Scientist: The target is a type II toxin-antitoxin system RelE/ParE family toxin. The site mixes greasy side chains, acidic groups and exposed backbone, so a nanobody must cover the oily parts without stranding polar groups away from water.

The target sequence is MNPTDVELHDEIEAWLSRLGQRDWDRVAVIIDRLATSGAAVRMPLSRSLGDGLFELRFTLRQTARRITYRFTKDGRIVLLTTFRKQRGNERHEVARAKRVAAQCAIEYP

The starting nanobody is QVQLQESGGGLVQPGGSLRLSCAASGFDFRIYAMSWVRQAPGEGREWVSSIGAFGGTTYYADSVKGRFTIARDNVKNTLYLLMDSLKSDDTAVYYCAKDRGFFSNGGNFDYWGQGTQVTVSS

This is the structural model for those sequences.
């Protein structure tokens, strides 16, 4: 019955803290769906990026938004990076997210 | 610096009510789950209630269900516990606890306050 714990890496904490109330409310619902579904979450909300990395996929202010995340060994979710999906930026953002995930995994296996 | 300051405890008769408050500072209160945990004399800490960052999902220990209500005010950065139908078994120091995450399953706290005493006595 309990949702999966969802922790916030520094980038996500900073980003959420800058959101206005309406954007925050929308993002909170998306994170709640992830927490409730845990490892069972699937397309269209979530996509695997390989190497244990996943992305949440949603619209914010009519713009495609991504939040990348991973699972810890004890089953918690850590939100890692966020970006607006733009033409041509996904390869760079996925590479960045993989670097952040690798650092995170050293601290939180 | 994360700070949690509880208030609203006191002496109350059985059947009475109290409202506890917890003022939070030093972090973005909106984005973390929050909990109340209590400790009776000579006992370990007992989880009482949690509320998710979203604020719509609440959880209660069986011993308090139907009598206690957890709430949060993300504008005032304040967590509340409304306690009704108090019993002598509710006598304890009540602590406000910050979860590490957006949601809590009652065991992943990184900060808590100094506590406020609730005494239920005839």
């Amino acid at each position: 019955m309990n949702p999966t714990d969802v922790e916030l890496h520094d980038e996500i904490e900073a980003w959420l803290s800058r959101l206005g109330q309406r954007d925050w409310d929308r993002v909170a619902v998306i994170i709640d769906r992830l927490a409730t579904s845990g490892a069972a979450v699937r397309m269209p909300l979530s996509r695997s990026l390989g190497d244990g990395l996943f992305e949440l996929r949603f619209t914010l202010r009519q713009t495609a938004r991504r939040i990348t995340y991973r699972f810890t060994k004890d089953g918690r979710i850590v939100l890692l990076t966020t970006f607006r999906k733009q033409r041509g930026n996904e390869r760079h953002e996925v590479a960045r997210a993989k670097r952040v995930a690798a650092q995170c995994a050293i601290e939180y296996p | 610096q994360v700070q949690l300051q509880e208030s609203g405890g006191g002496l109350v008769q059985p059947g009475g009510s109290l409202r506890l408050s917890c003022a939070a500072s030093g972090f973005d209160f909106r984005i973390y789950a929050m909990s109340w945990v209590r400790q009776a004399p000579g006992e370990g800490r007992e989880w009482v209630s949690s509320i998710g960052a979203f604020g719509g999902t609440t959880y209660y220990a069986d011993s308090v269900k139907g009598r206690f209500t957890i709430a949060r005010d993300n504008v005032k950065n304040t967590l509340y516990l409304l306690m009704d139908s108090l019993k002598s078994d509710d006598t304890a120091v009540y602590y406000c606890a910050k979860d590490r995450g957006f949601f809590s399953n009652g065991g992943n706290f990184d900060y808590w306050g100094q506590g406020t005493q609730v005494t239920v006595s005839s």

Colleague: Every structure and outcome here is computed, and none rests on a binding measurement. At the start, the binder's CDR1 meets the helices around target E13 and W24, while CDR3 runs beside the strand at target V6. Each mutant is built on and compared with the incumbent, the best design so far.

Scientist: Does F54I loosen the binder's hold?

Colleague: No, the predicted hold is about the same. In CDR2, phenylalanine rests against target A28 and V29, whereas isoleucine reaches only A28, so the V29 contact seems dispensable. The incumbent stays, as it does after any tie.

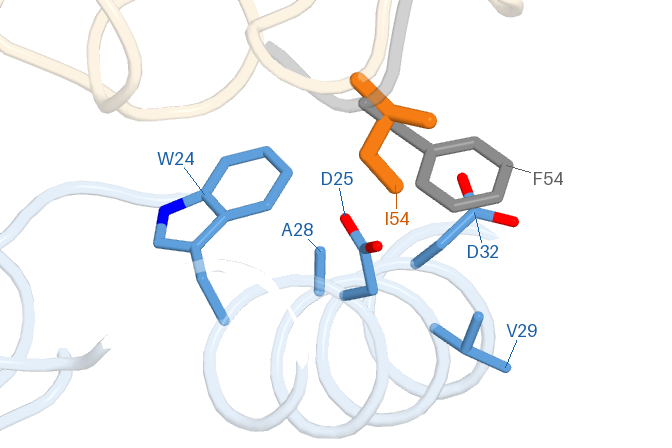
F54I near target A28 and V29, with the old side chain gray, the new one orange and target residues blue. Throughout, dashed lines are the polar contacts of just the one model drawn; the text goes by what most predictions agree on, which may be fewer bonds.

Scientist: Is G101Q likely to strengthen binding?

Colleague: No, it is predicted to be neutral. This CDR3 glycine only grazes the target. Glutamine lies along target D5, V6 and E7 and hydrogen-bonds to E7, but binder N108 loses its own bond to E7, perhaps cancelling the gain.

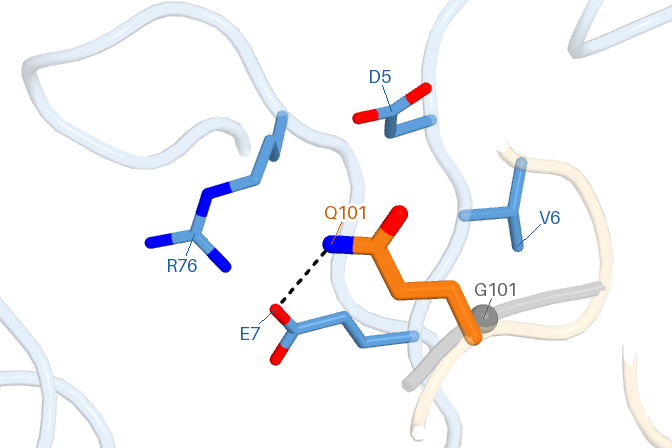
G101Q beside target D5, V6 and E7.

Scientist: Is R30F+I31R+F102W a stronger binder than the incumbent?

Colleague: No, it is predicted to be weaker, with no reliable placement. In the incumbent, binder R30 bonds to the backbone of target L16 and L19, binder I31 nestles among target L8, L16 and W24, and binder F102 covers target V6, A28 and I31. Any of these swaps could spoil the fit.

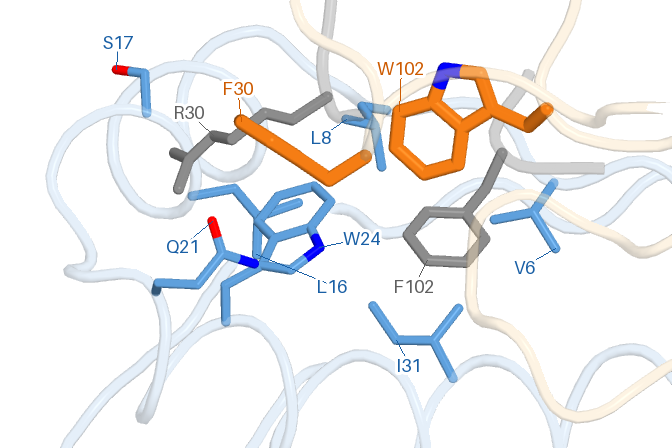
F102W and R30F with target V6, L16, W24 and I31.

Scientist: Does G101E reduce the hold?

Colleague: Yes, the predicted hold is reduced, and the pose is uncertain. Similarly sized glutamine is tolerated here, so I suspect repulsion from target D5 and E7.

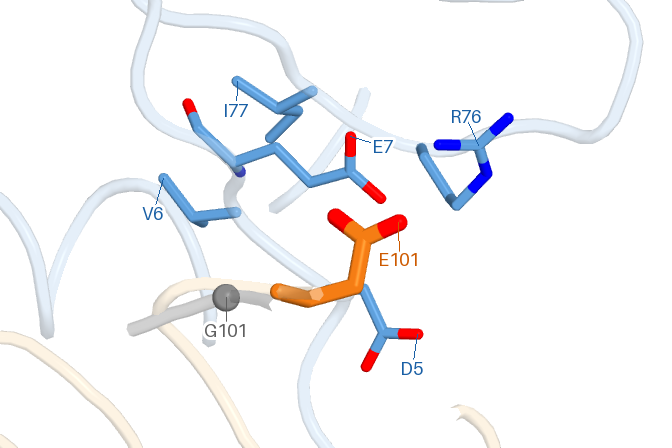
G101E laid onto the earlier design's pose, near target D5 and E7.

Scientist: Is R30Q+Y32T+S104I likely to strengthen binding?

Colleague: No, it is expected to weaken it, and no dependable pose emerges. Binder Y32 normally touches target L8 and bonds to E13, while binder S104 only skims target D5. The shorter CDR1 side chains may miss their partners, though no swap is isolated.

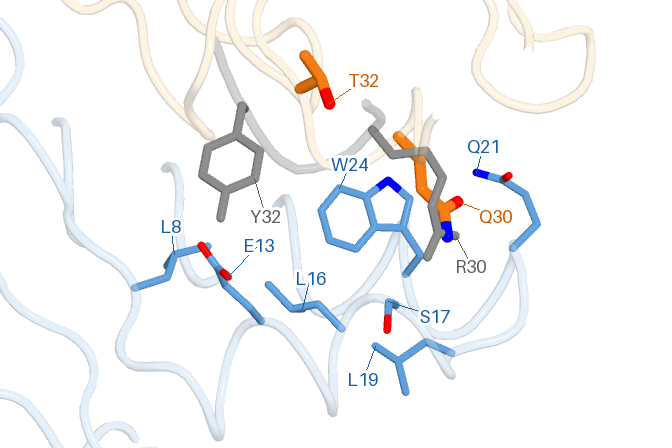
R30Q and Y32T with target L8, E13, L16 and L19.

Scientist: Does Y59N+S104D+N108H bind more strongly than the incumbent?

Colleague: No, it is computed to be equivalent. The binder gives up Y59's packing against target P3, N108's bond to target E7 and N105's backbone bond to target D5. Position 104 still hardly engages. These contacts appear to contribute little.

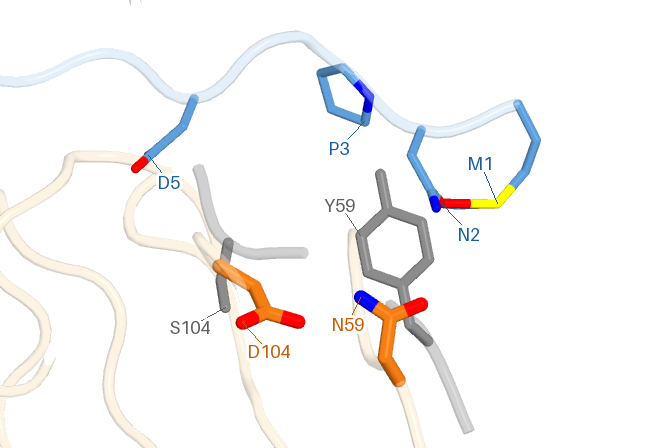
Y59N and S104D near target M1, N2, P3 and D5.

Scientist: Does R30N+Y32M+F102Y weaken the grip?

Colleague: Yes, the modelled grip is weaker. Asparagine lacks arginine's reach, and methionine cannot reproduce tyrosine's bond to target E13, but without a trustworthy pose the cause stays open.

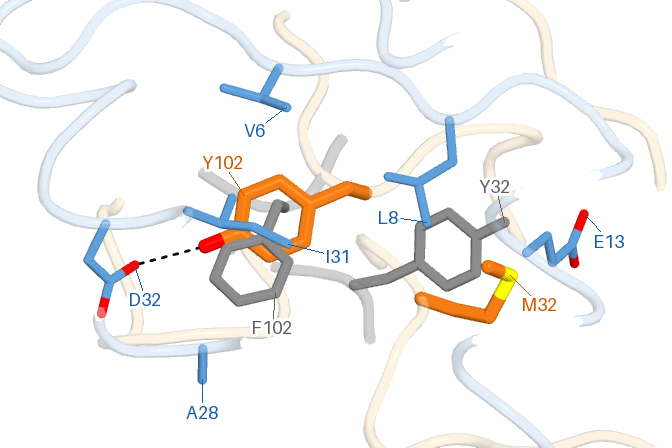
F102Y and Y32M with target V6, L8, E13 and A28.

Scientist: Is R100L likely to improve binding?

Colleague: No, the prediction is neutral. This CDR3 arginine just brushes target E7, and leucine finds no lasting partner. Binder N108 loses its bond to target E7 while binder F54 gains contact with target W24, possibly an even trade.

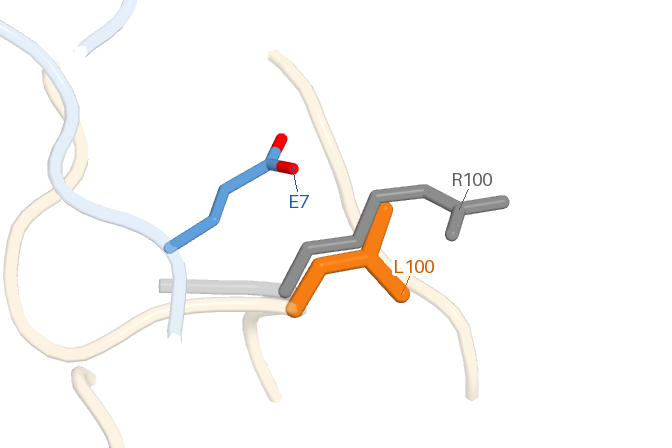
R100L near target E7.

Scientist: Is the I31V mutant stronger than the incumbent?

Colleague: No, predicted binding is equivalent. Binder I31 touches target L8, E13, L16 and W24, and the smaller valine keeps only W24. Neighbours may compensate, since binder Y32 now leans on target E13 and binder F102 on target L8.

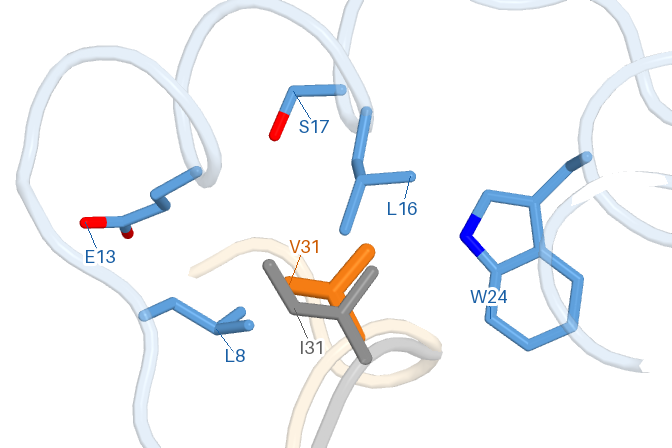
I31V among target L8, E13, L16 and W24.

Scientist: Does D28P reduce the hold?

Colleague: No, the predicted hold becomes firmer, and this mutant is the new incumbent. The CDR1 aspartate hydrogen-bonds to target S17, whereas proline sits against both E13 and S17 on that helix. Binder R30 gains a bond to target Q21 and binder R100 to target Y108, although binder N105 loses its backbone bond to target D5. Proline's restricted backbone may help set the loop's shape.

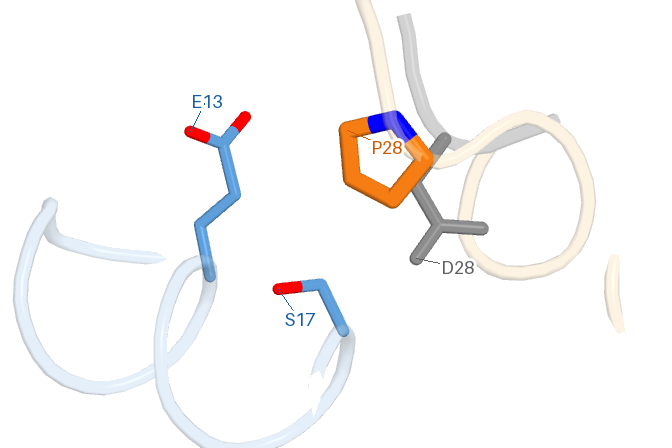
D28P beside target E13 and S17.

Scientist: Is R30S+Y32F+R100Y likely to strengthen binding?

Colleague: No, predicted binding is far weaker, with no settled pose. Serine is probably too short for binder R30's bonds, phenylalanine lacks the hydroxyl for target E13, and the arginine bonding to target Y108 is gone. Their shares cannot be separated.

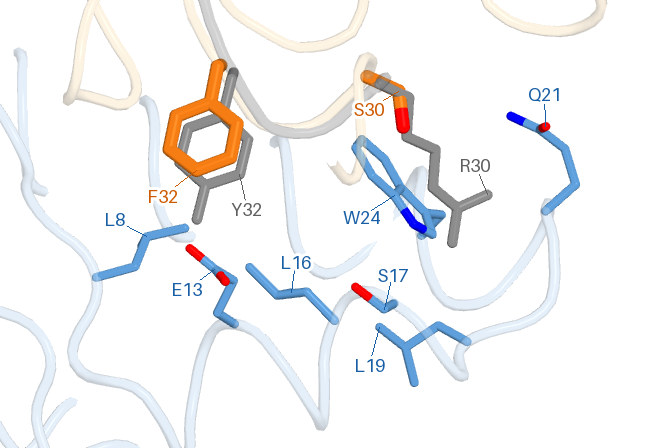
R30S and Y32F with target E13, L16, L19 and Q21.

Scientist: Is S104A+N105Y+N108I stronger than the incumbent?

Colleague: Yes, it is predicted to be stronger, and all three CDR3 swaps carry forward. Binder position 105 trades a bond to target P3's backbone for packing against that proline, while A104 and I108 make no steady contact. Binder R100 now forms a salt bridge with target E7, though close to the target's positive R76. The benefit may be partly indirect, and no single swap earns the credit.

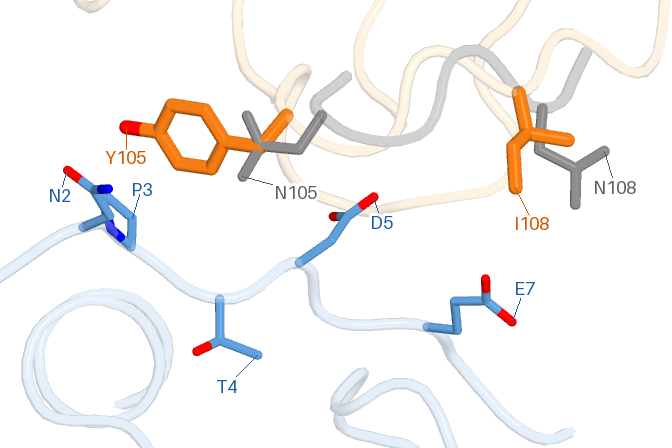
N105Y and N108I near target P3, D5 and E7.

Scientist: Does R30L+Y32K+R100G loosen the hold?

Colleague: Yes, the computed hold falls sharply, and the binder cannot be placed reliably. Leucine cannot make arginine's side-chain hydrogen bonds, lysine removes the ring against target L8, and glycine forfeits the salt bridge to target E7. All may contribute.

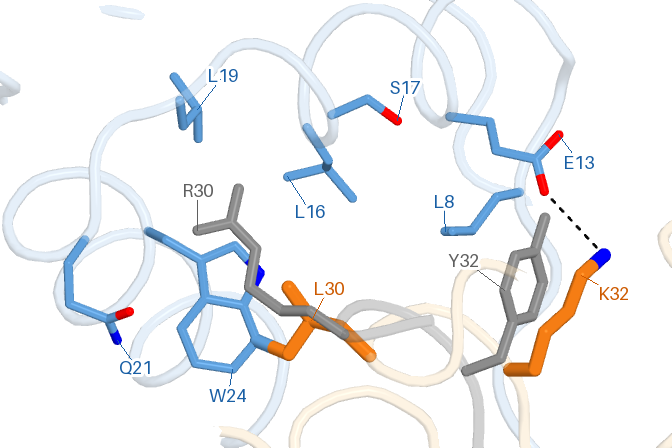
R30L and Y32K with target L8, E13, Q21 and W24.

Scientist: Is F102Y alone likely to strengthen binding?

Colleague: No, it is predicted to weaken it. Tyrosine keeps the backbone pairing with target V6, adds a bond to target A28's backbone and touches D32, but loses W24. The new bond may not repay the cost of taking a hydroxyl out of water into a greasy pocket.

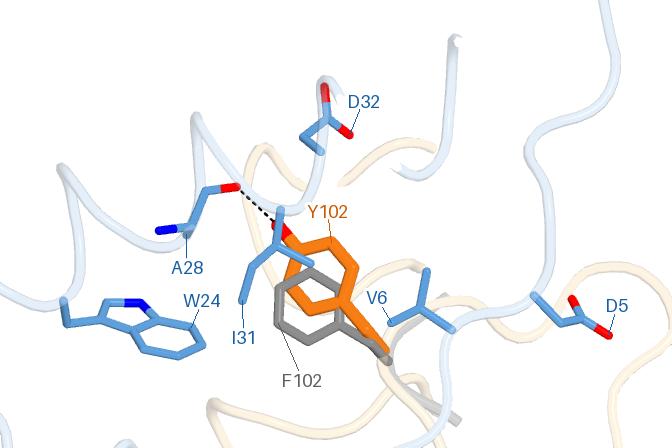
F102Y among target V6, W24, A28, I31 and D32.

Scientist: Is P28L a stronger binder than the incumbent?

Colleague: No, it is predicted to be far weaker. Proline's seat on target E13 and S17 gives way to an uncertain pose. Greasiness alone seems insufficient, and leucine may be too bulky or leave the loop too free.

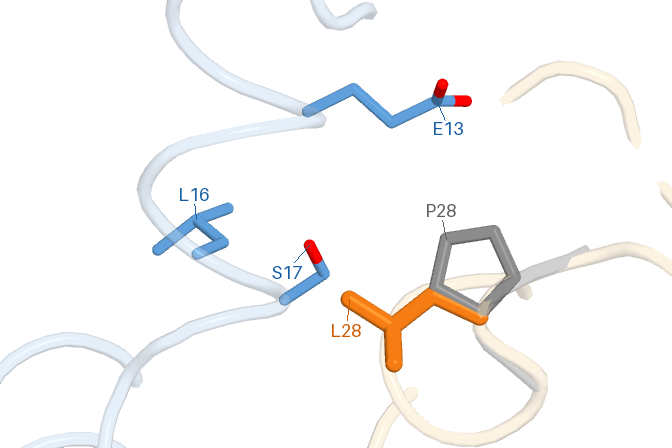
P28L laid onto the earlier design's pose, near target E13 and S17.

Scientist: Does F103N reduce the hold?

Colleague: No, the predicted hold becomes far firmer, making this the incumbent. The CDR3 phenylalanine lies against target V6, I31, D32 and A35, with a backbone bond to D5. Asparagine instead bonds to the backbone of target T4 and V6 and rests on D5, while binder F102 gains target D32. An amide both donates and accepts hydrogen bonds, which plausibly suits exposed backbone better than a ring does.

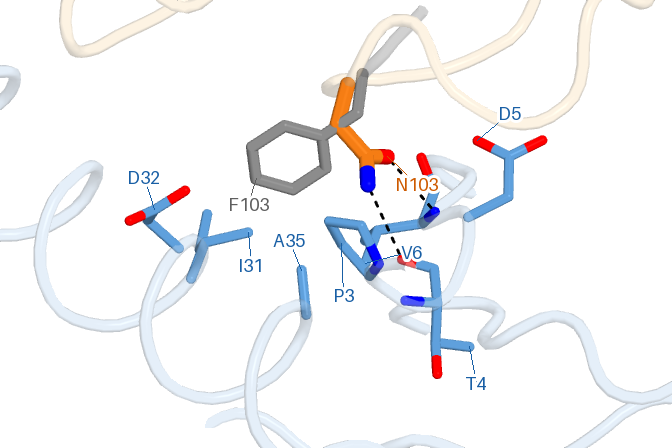
F103N with target T4, D5, V6, D32 and A35.

Scientist: Is going back with P28D likely to strengthen binding?

Colleague: No, binding is expected to weaken. Aspartate recovers its bond to target S17 but loses the contact with E13, so proline is preferred with this CDR3 too.

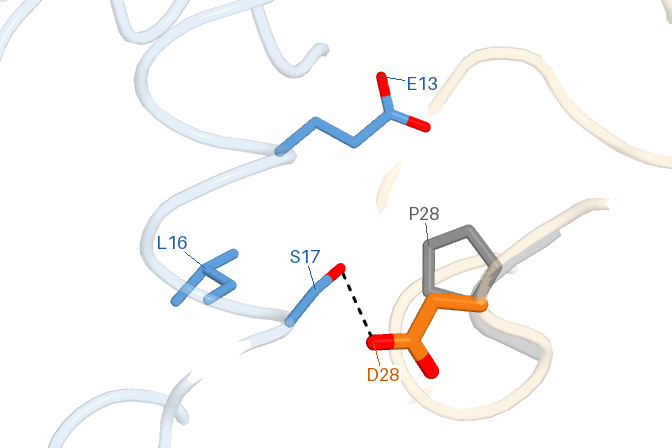
P28D beside target E13, L16 and S17.

Scientist: Is Y105S stronger than the incumbent?

Colleague: No, it is modelled as equivalent, so tyrosine stays. Tyrosine by now touches and bonds to target N2, whereas serine bonds to target D5. Either partner seems to serve, so the ring looks optional.

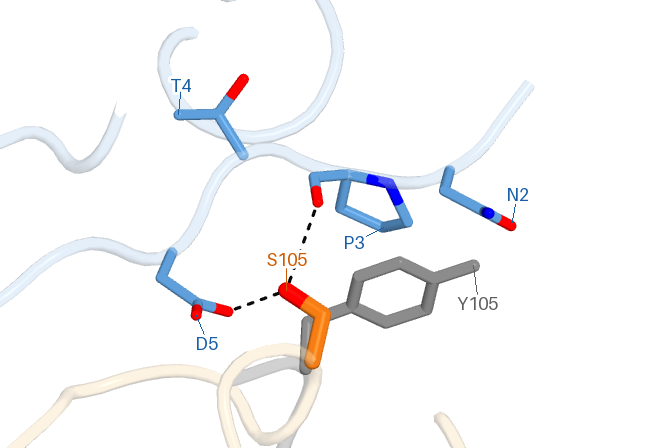
Y105S near target N2 and D5.

Scientist: Does R30N+I31T+N103D weaken the hold?

Colleague: Yes, the predicted hold is greatly reduced, with no credible pose. The swaps shorten binder R30, put a hydroxyl by target L8 and W24, and replace a hydrogen-bond donor with a negative charge beside target D5. Each could plausibly hurt.

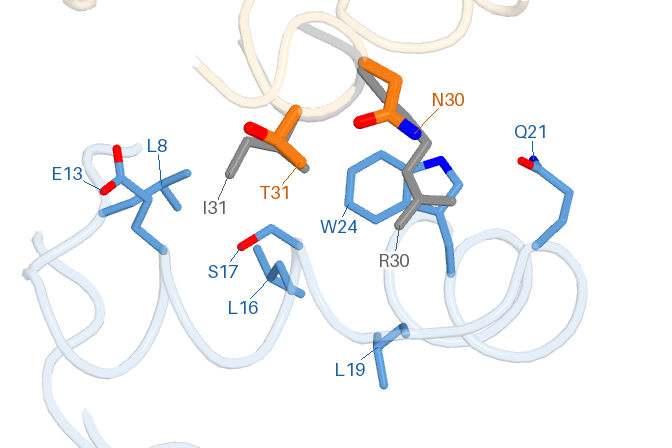
R30N and I31T laid onto the earlier design's pose, near target L8, L16 and W24.

Scientist: Which design comes out best overall?

Colleague: The one carrying D28P+F103N+S104A+N105Y+N108I. It is predicted to bind far better than the start, with a confidently modelled interface.

Its sequence is QVQLQESGGGLVQPGGSLRLSCAASGFPFRIYAMSWVRQAPGEGREWVSSIGAFGGTTYYADSVKGRFTIARDNVKNTLYLLMDSLKSDDTAVYYCAKDRGFNAYGGIFDYWGQGTQVTVSS

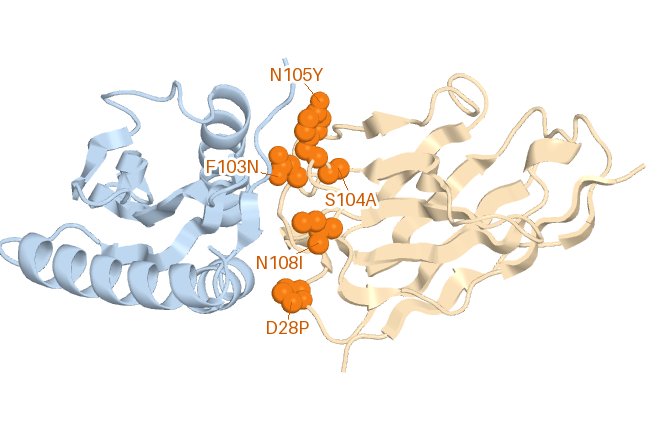
The final complex, with the target pale blue, the binder pale orange and side chains that differ from the start as orange spheres.

Scientist: So what does this target want from a binder?

Colleague: In CDR1, the predictions favor proline at 28 against the helix, arginine at 30 reaching target Q21 and the backbone of L16 and L19, isoleucine or valine at 31 against target W24, and tyrosine at 32 bonding to target E13. The case for binder R30 and Y32 is less direct, since they change only alongside other swaps.

In CDR3, they favor phenylalanine at 102 in the greasy pocket and asparagine at 103 along the target's backbone. The S104A+N105Y+N108I set helps as a group, with binder R100 pairing with target E7. Binder positions 54, 59 and 105 look more forgiving.

They argue against an acid at binder 101, tyrosine at 102, leucine or aspartate at 28, and replacing R30 together with its CDR1 neighbours.